Side-chain swaps in a nanobody against a DUF6894 family protein

The target was a DUF6894 family protein from Acetobacteraceae: MPRFFFDIDDGETQSTDEEGTELLDGEAASREATSVLPEIARNRRLGGNRRDLTCDVRNGGGQVIFTTSLSQVGRWLKQPLQEVS

The starting nanobody, numbered sequentially along its chain, was: QVQLQESGGGLVQAGGSLRLSCAASGSTSRINVMGWYRQAPGKEREFVAGITRRGRTNYADSVKGRFTISRDNAKNTVYLQMNSLKPEDTAVYYCAVVLIGLGLRGLPNEDLWDYWGQGTQVTVSS

Folding the sequences together gives this model.
């Protein structure tokens, strides 16, 4: 089976996949990237009101063939914790 | 969702040996790297060893030659054989895993590890 590499960028740190995973084809790799990204998002605490995670799928030739991302944006409609002594 | 359970910690005299085990359960199919960190009292947590699904390993310089990491992929279990133990090896040892998307060069960056165990105490007496 061909091997695919999953690079993660969480907005603070970029991880380069050196191991790779054998999968049936590029569509299988795209599904794996799409399904794993939410799990990574749940496991990593990122600062601020914006979270952007990106997963790029590379094939054995080093070409990026698929990219997927998650973005979460929060904003205060009232200022939090404005009580001061 | 991955749960990690460490075992094998305890008290041992300097020069002795211990073998730590960590079993992963839950959604384990995406686990790429399994490994160990340790934290001594008053110190920062430090990387000890990691092993990929294909068996590639990385060790901290302080343990190289004395510790051996191995894994059983069928059991989703990682082992740390610790030989020639020194009092400086006294710490809480944490099992951890990395999902798809991280290679061995990132292992010292603890922020990139996805799941952590509760830790097991290793105490090496003089």
């Amino acid at each position: 089976m061909p091997r695919f590499f999953f690079d993660i960028d969480d907005g603070e740190t970029q991880s380069t996949d050196e191991e790779g995973t054998e999968l049936l084809d590029g569509e299988a790799a795209s599904r794996e990237a799409t399904s794993v990204l939410p799990e990574i998002a749940r496991n990593r605490r990122l600062g601020g009101n914006r979270r952007d995670l990106t997963c790029d799928v590379r094939n054995g030739g080093g070409q990026v063939i698929f990219t997927t991302s998650l973005s979460q944006v929060g904003r205060w409609l009232k200022q939090p914790l404005q009580e001061v002594s | 969702q991955v749960q990690l359970q460490e075992s094998g910690g305890g008290l041992v005299q300097a020069g002795g040996s211990l073998r730590l085990s960590c079993a992963a359960s839950g959604s384990t199919s995406r686990i790429n790297v399994m490994g160990w960190y340790r934290q001594a009292p008053g110190k920062e947590r430090e990387f000890v060893a990691g092993i990929t699904r294909r068996g590639r390993t990385n060790y901290a310089d302080s343990v190289k030659g004395r510790f051996t990491i191995s894994r059983d992929n069928a059991k989703n279990t990682v082992y740390l054989q610790m030989n020639s133990l020194k009092p400086e090896d006294t710490a809480v040892y944490y099992c951890a895993v990395v999902l798809i998307g991280l290679g061995l060069r990132g292992l010292p960056n603890e922020d990139l590890w996805d799941y952590w165990g509760q830790g097991t105490q290793v105490t090496v007496s003089s």

All structures and changes in binding described here were predicted by computer, and none was measured in an experiment.

1. The first candidate carried G106L in CDR3, where the binder's Gly106 had no steady contact with the target. Predicted binding was stronger, and this became the baseline. Leu106 rested against target Ser15, probably adding contact surface that glycine could not supply.

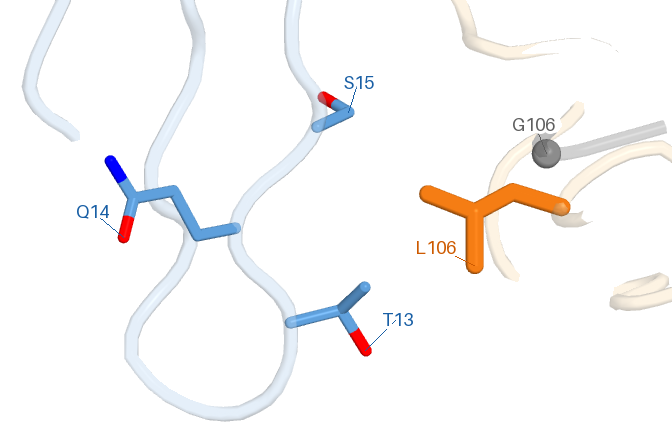
G106L is shown near target Thr13, Gln14 and Ser15, with the old residue gray, the new one orange and the target's residues blue. Here and below, any dashes link polar atoms that lie close in one sampled model; the description keeps to bonds found in a majority of the models.

2. Next came I100A, G101N and D114E, all in CDR3. Ile100 had lain against target Phe6, Ile8 and Ile40, Gly101 had grazed target Phe6, Thr16 and Asp17, and Asp114 had formed a salt bridge with target Arg44. The swaps were predicted to diminish binding greatly and were dropped. The model could not place the nanobody reliably, so no contacts explained the loss.

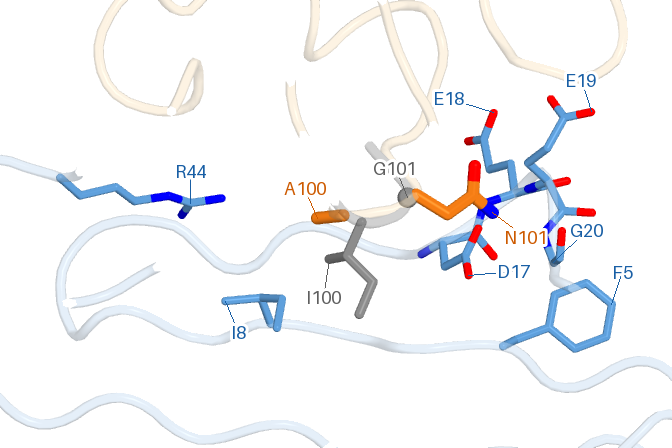
G101N and I100A are overlaid on the baseline pose near target Ile8, Asp17 and Arg44.

3. This candidate combined G101N and D114E with I31L in CDR1. Ile31 had no steady partner, Gly101 only skimmed the target, and Asp114 paired with target Arg44. By the model, it was more likely to bind, and all three swaps were kept. Asn101 hydrogen-bonded to target Asp17, while Glu114 preserved the salt bridge and lay against target Asn43 and Arg44. These gains may have outweighed packing lost elsewhere at target Glu19, Glu32 and Val36, though no single swap could be credited.

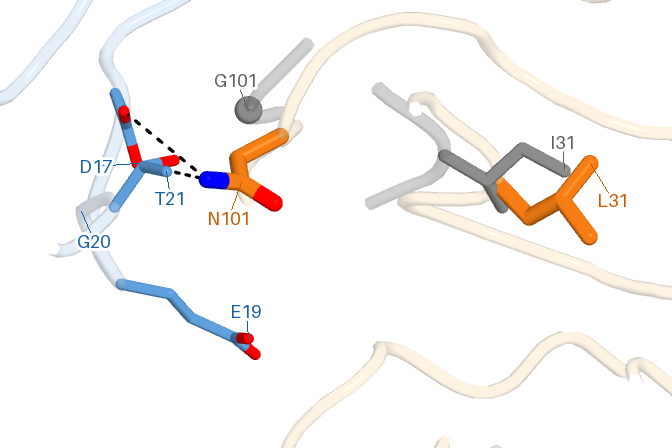
G101N and I31L are shown with target Asp17, Glu19, Gly20 and Thr21.

4. R30L in CDR1 accompanied I100V and G103Y in CDR3. Arg30 had formed salt bridges with target Glu32 and Glu39 and a hydrogen bond with target Ser35. Ile100 had touched target Ile8, and Gly103 had brushed target Thr16 and Glu18. Predicted binding was weaker, so the baseline stayed. All three new side chains found packing partners, Leu30 at target Phe6, Glu32 and Val36, but this perhaps failed to repay the loss of arginine's polar bonds.

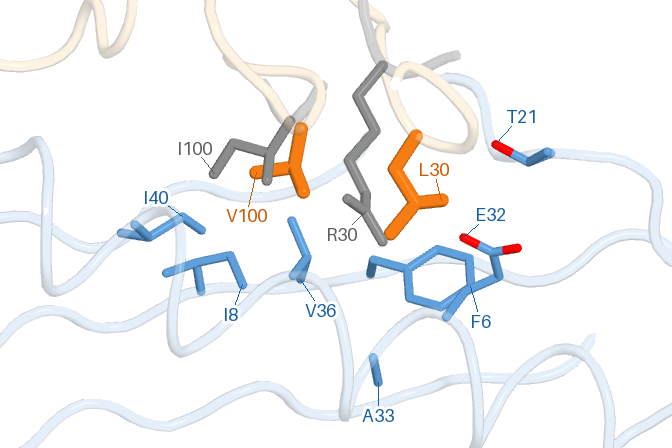
R30L and I100V appear with target Phe6, Ile8, Glu32 and Val36.

5. R54S changed a CDR2 arginine that lay against target Glu19 and hydrogen-bonded to its backbone, close to the like-charged target Arg3. The swap was predicted to diminish binding sharply and was discarded. Ser54 still hydrogen-bonded to Glu19 but lost the packing and the bond to that residue's backbone. Arginine's reach and charge at this acidic loop apparently mattered more than any repulsion from Arg3.

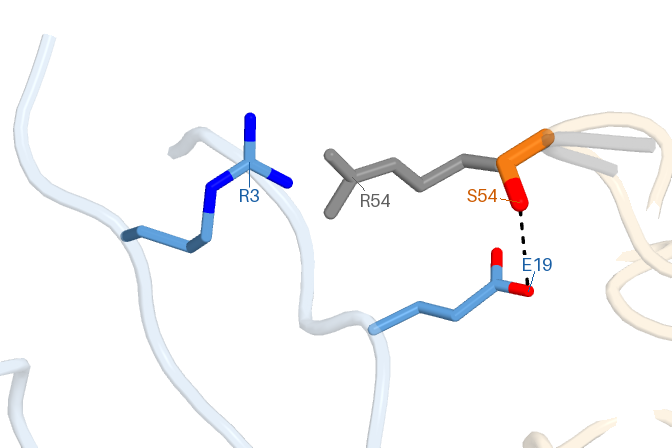
R54S is shown beside target Arg3 and Glu19.

6. T52K in CDR2 was tried with N101H and E114A. Thr52 and Asn101 had hydrogen-bonded to target Glu19 and Asp17, respectively, and Glu114 had paired with target Arg44. The model made this candidate far less likely to bind, and it was set aside. No dependable complex emerged, possibly because three polar anchors changed at once.

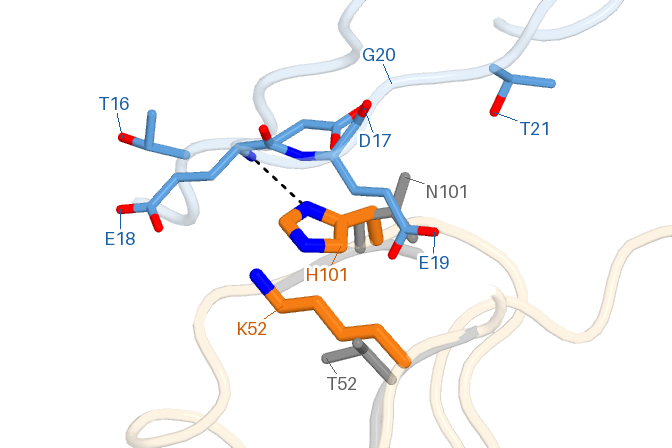
N101H and T52K appear along the target stretch from Thr16 to Thr21.

7. E114R reversed the charge of the binder residue that touched target Asn43 and formed a salt bridge with target Arg44. Predicted binding was much weaker, and Glu114 stayed. The binding geometry was uncertain, but a plausible cause was that attraction to Arg44 had turned into repulsion.

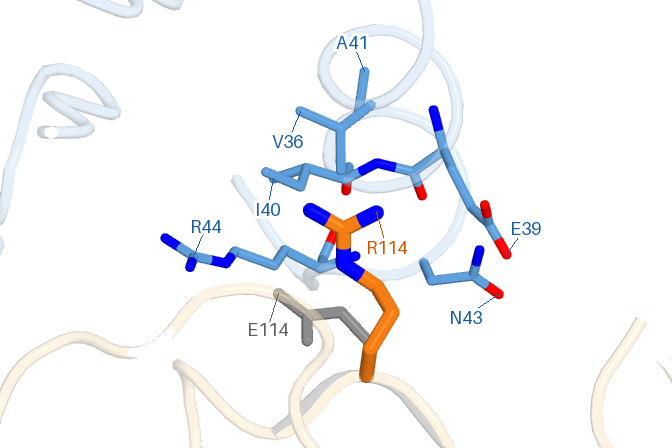
E114R is overlaid on the baseline pose near target Ile40, Asn43 and Arg44.

8. R53K in CDR2 came with L99H and N101Q in CDR3. Arg53 had grazed target Glu19, Leu99 had leaned on target Glu39, and Asn101 had bonded to target Asp17. Together they were predicted to diminish binding greatly, and none was kept. Without a trustworthy model of the complex, the loss could not be traced to a particular swap.

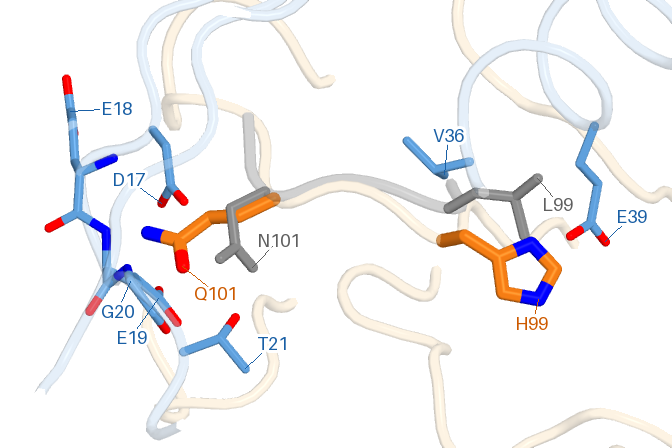
N101Q and L99H are overlaid on the baseline pose near target Asp17, Val36 and Glu39.

9. T52K was then tested alone, replacing the threonine that nestled against target Glu19 and hydrogen-bonded to it. The candidate was much less likely to bind, by the model, so Thr52 remained. No reliable placement was found. Lysine might seem a natural partner for glutamate, but this position probably suited a short side chain with a well-placed hydroxyl.

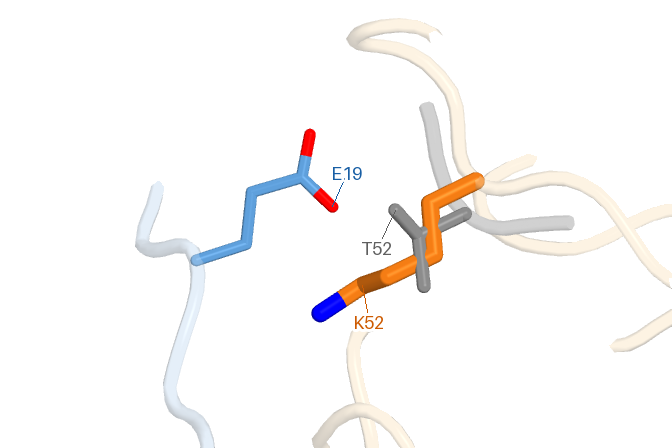
T52K is shown with target Glu19.

10. R56E in CDR2 joined N101G and D111S in CDR3. Arg56 had formed salt bridges with target Glu18 and Glu19, Asn101 had bonded to target Asp17, and Asp111 had just reached target Arg44. Predicted binding was far weaker, leaving the baseline unchanged. Glu56 had no steady partner, Gly101 lost the hydrogen bond, Ser111 remained peripheral, and binder Leu106 came away from target Ser15. Placing a negative charge beside an acidic loop likely contributed.

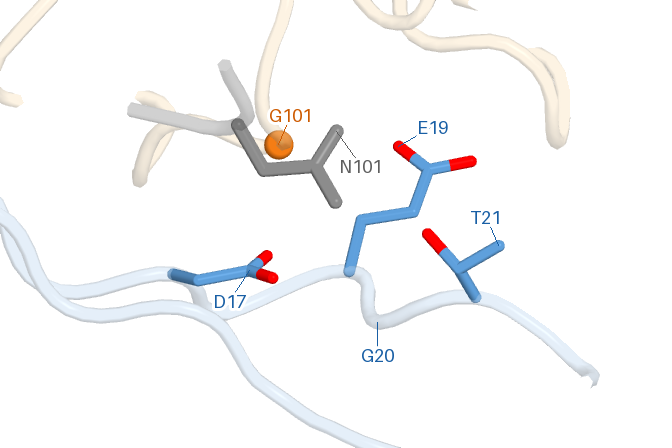
N101G appears with target Asp17, Glu19, Gly20 and Thr21.

11. L104Q, L112I and E114M all fell in CDR3. Leu104 had no steady contact, Leu112 had rested on target Thr13 and Arg44, and Glu114 had paired with that same arginine. The set was predicted to diminish binding severely and was dropped. The complex was too uncertain to interpret, although methionine could not have preserved the salt bridge.

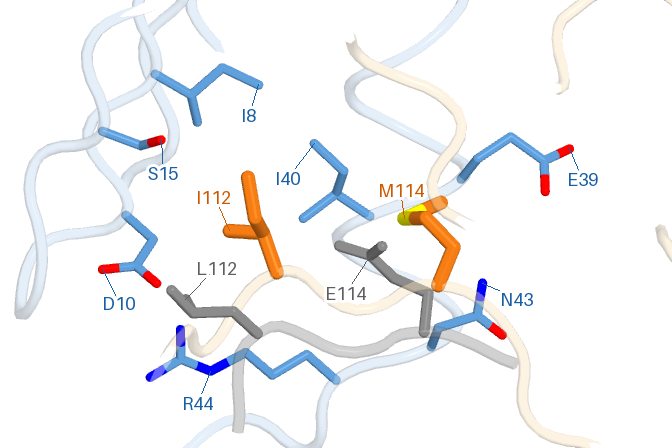
E114M and L112I are shown near target Asp10, Ile40, Asn43 and Arg44.

12. T28S in CDR1 was combined with V98A and I100A in CDR3. Thr28 and Val98 had no steady target contacts, while Ile100 had touched target Ile8. Predicted binding was stronger, and the candidate became the baseline. Ser28 and Ala98 made no steady contacts, and Ala100 only skimmed the target. Elsewhere, binder Arg53 gained a backbone hydrogen bond to target Glu19, and binder Leu99 reached target Val36. Binder Arg30 settled against target Glu32 but lost its bonds to target Ser35 and Glu39. Smaller side chains may have let the loops reseat. I100A had also been part of candidate 2, so its effect may depend on the accompanying swaps.

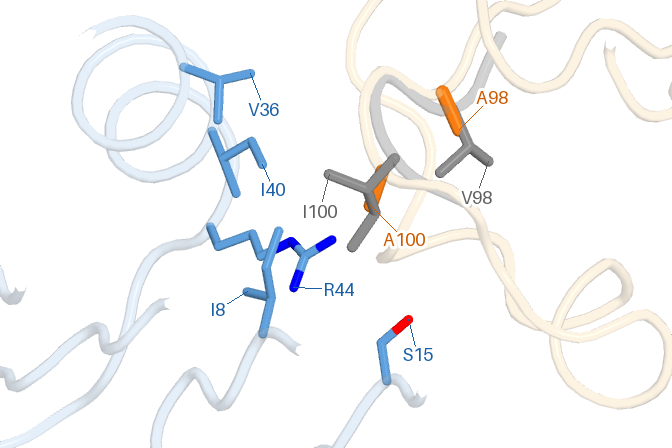
I100A and V98A appear with target Ile8, Val36, Ile40 and Arg44.

13. N101D, L102Y and L112F followed in CDR3. Asn101 now hydrogen-bonded to target Asp17 and Thr21, Leu102 brushed target Ser15 and Arg44, and Leu112 lay against target Thr13 and Arg44. By the model, binding became far less likely, and the baseline held. No reliable complex was obtained. Asp101 may have repelled target Asp17, and the aromatic rings may have crowded the interface.

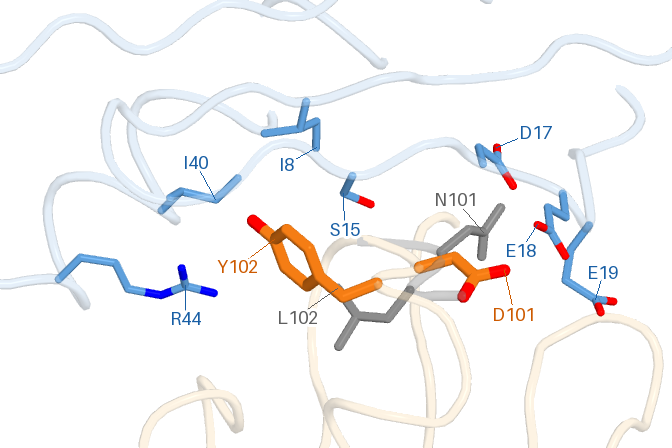
N101D and L102Y are shown near target Ser15, Asp17 and Arg44.

14. L112I alone reshaped the binder side chain that touched target Thr13 and Arg44. Predicted binding was much weaker, so leucine was retained. Ile112 still met Arg44 but lost Thr13. Isoleucine branches closer to the backbone, which probably kept it from spanning both partners.

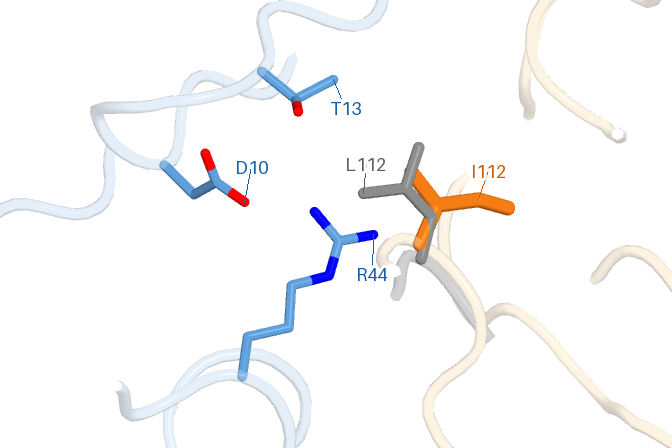
L112I appears with target Asp10, Thr13 and Arg44.

15. R53Q in CDR2 was tried with D111E and Y115Q in CDR3. The backbone of Arg53 had bonded to target Glu19, Asp111 had grazed target Arg44, and Tyr115 had both leaned on and hydrogen-bonded to target Glu39. The swaps were predicted to diminish binding greatly and were discarded. Gln53 and Glu111 made only glancing contacts, Gln115 bonded to target Asn43 instead, and binder Asn101 lost its bond to target Thr21. The new hydrogen bond apparently could not offset these losses.

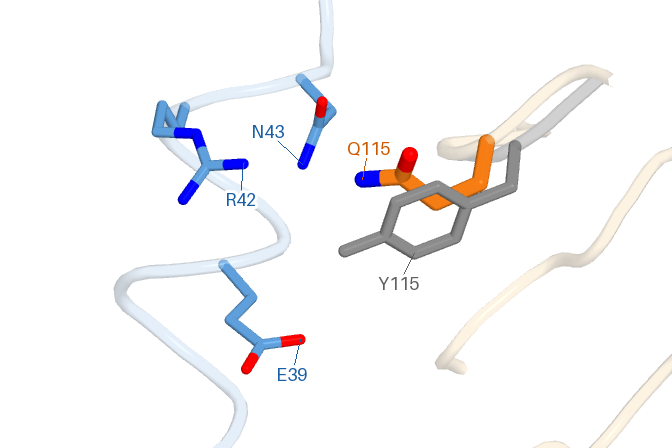
Y115Q is shown beside target Glu39, Arg42 and Asn43.

16. E114L replaced the glutamate that lay against target Ile40 and Asn43 and paired with target Arg44. The model found this candidate much less likely to bind, and it was not kept. Its placement was unresolved, but together with E114R the result suggested that this position needed a negative charge.

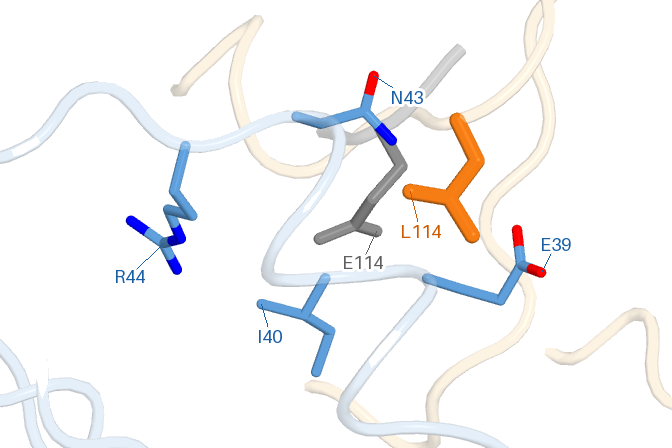
E114L appears with target Glu39, Ile40, Asn43 and Arg44.

17. N101Y exchanged the asparagine that hydrogen-bonded to target Asp17 and Thr21. Predicted binding was essentially unchanged, and the baseline kept Asn101. Tyr101 lay along target Asp17, Glu18 and Glu19 and hydrogen-bonded to Glu18, while binder Arg53 traded its bond to target Glu19 for one to target Thr21. The ring's broader contact seemingly balanced the lost bonds.

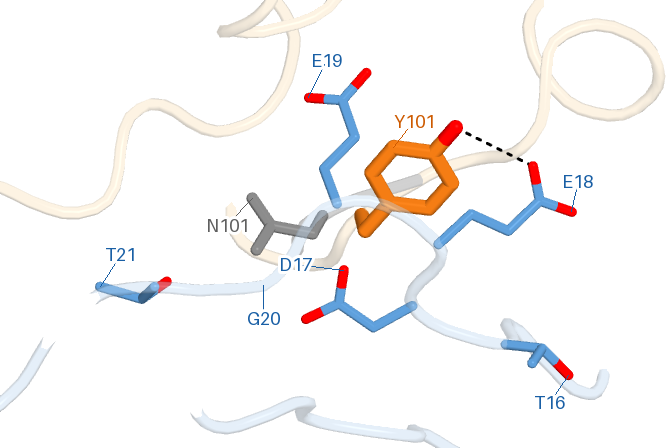
N101Y is shown along the target stretch from Thr16 to Thr21.

18. L99M, L106K and E114D were combined in CDR3. Leu99 had touched target Val36, Glu39 and Ile40, Leu106 had rested on target Ser15, and Glu114 had met target Ile40, Asn43 and Arg44. Predicted binding was weaker, and the swaps were dropped. Met99 retained only Glu39, and Lys106 exchanged its packing for a hydrogen bond to the backbone of target Gln14. Asp114 kept the salt bridge but lost Ile40 and Asn43. Reduced contact with the target helix was a likely cause.

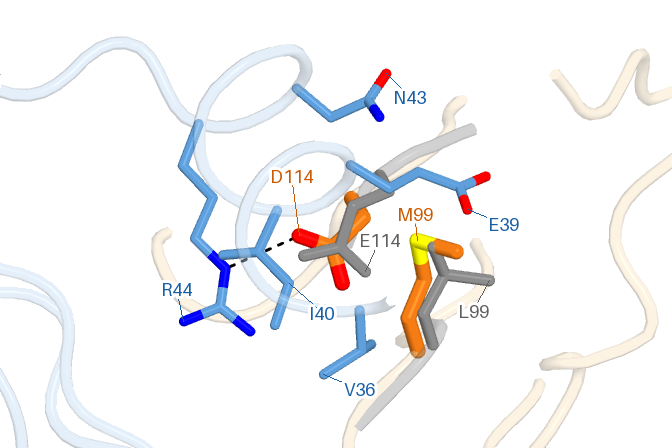
E114D and L99M appear with target Val36, Glu39, Ile40, Asn43 and Arg44.

The best design overall was candidate 12, carrying T28S, I31L, V98A, I100A, G101N, G106L and D114E. Its interface was modelled with confidence, and its predicted binding was far stronger than that of the starting nanobody.

Its sequence was: QVQLQESGGGLVQAGGSLRLSCAASGSSSRLNVMGWYRQAPGKEREFVAGITRRGRTNYADSVKGRFTISRDNAKNTVYLQMNSLKPEDTAVYYCAVALANLGLRLLPNEDLWEYWGQGTQVTVSS

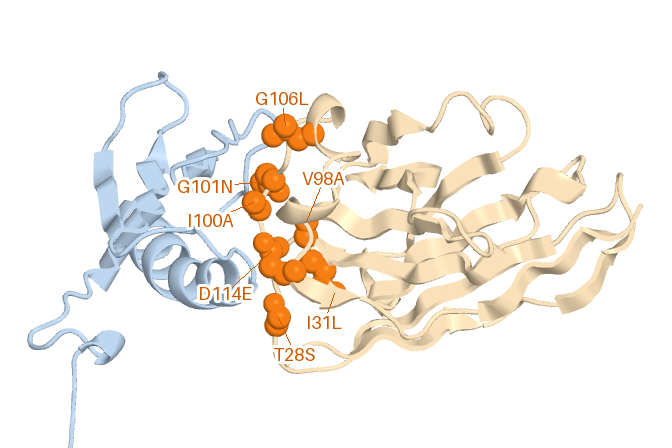
The whole final complex is shown with the target pale blue, the binder pale orange and the side chains that differ from the start as orange spheres.

Against the target's acidic loop, Asp17 to Glu19, the predictions favored precisely placed hydrogen bonds. Binder Thr52 and Arg54 both engaged Glu19, and the single swap tried at each was costly. Binder position 101 suited a neutral hydrogen-bonding side chain, either asparagine or tyrosine. Acidic residues at binder positions 56 and 101 appeared unfavorable, although they were tested only in combinations.

Around the target's helix and Arg44, the predictions favored an acid at binder position 114, preferably glutamate, and leucine at 112. Evidence from combined swaps also supported binder Arg30, Leu99 and Tyr115 along the helix, while Leu106 helped on its own against target Ser15. The clearest things to avoid in the binder were a positive or hydrophobic residue at 114, lysine at 52, serine at 54 and even the seemingly mild change to isoleucine at 112.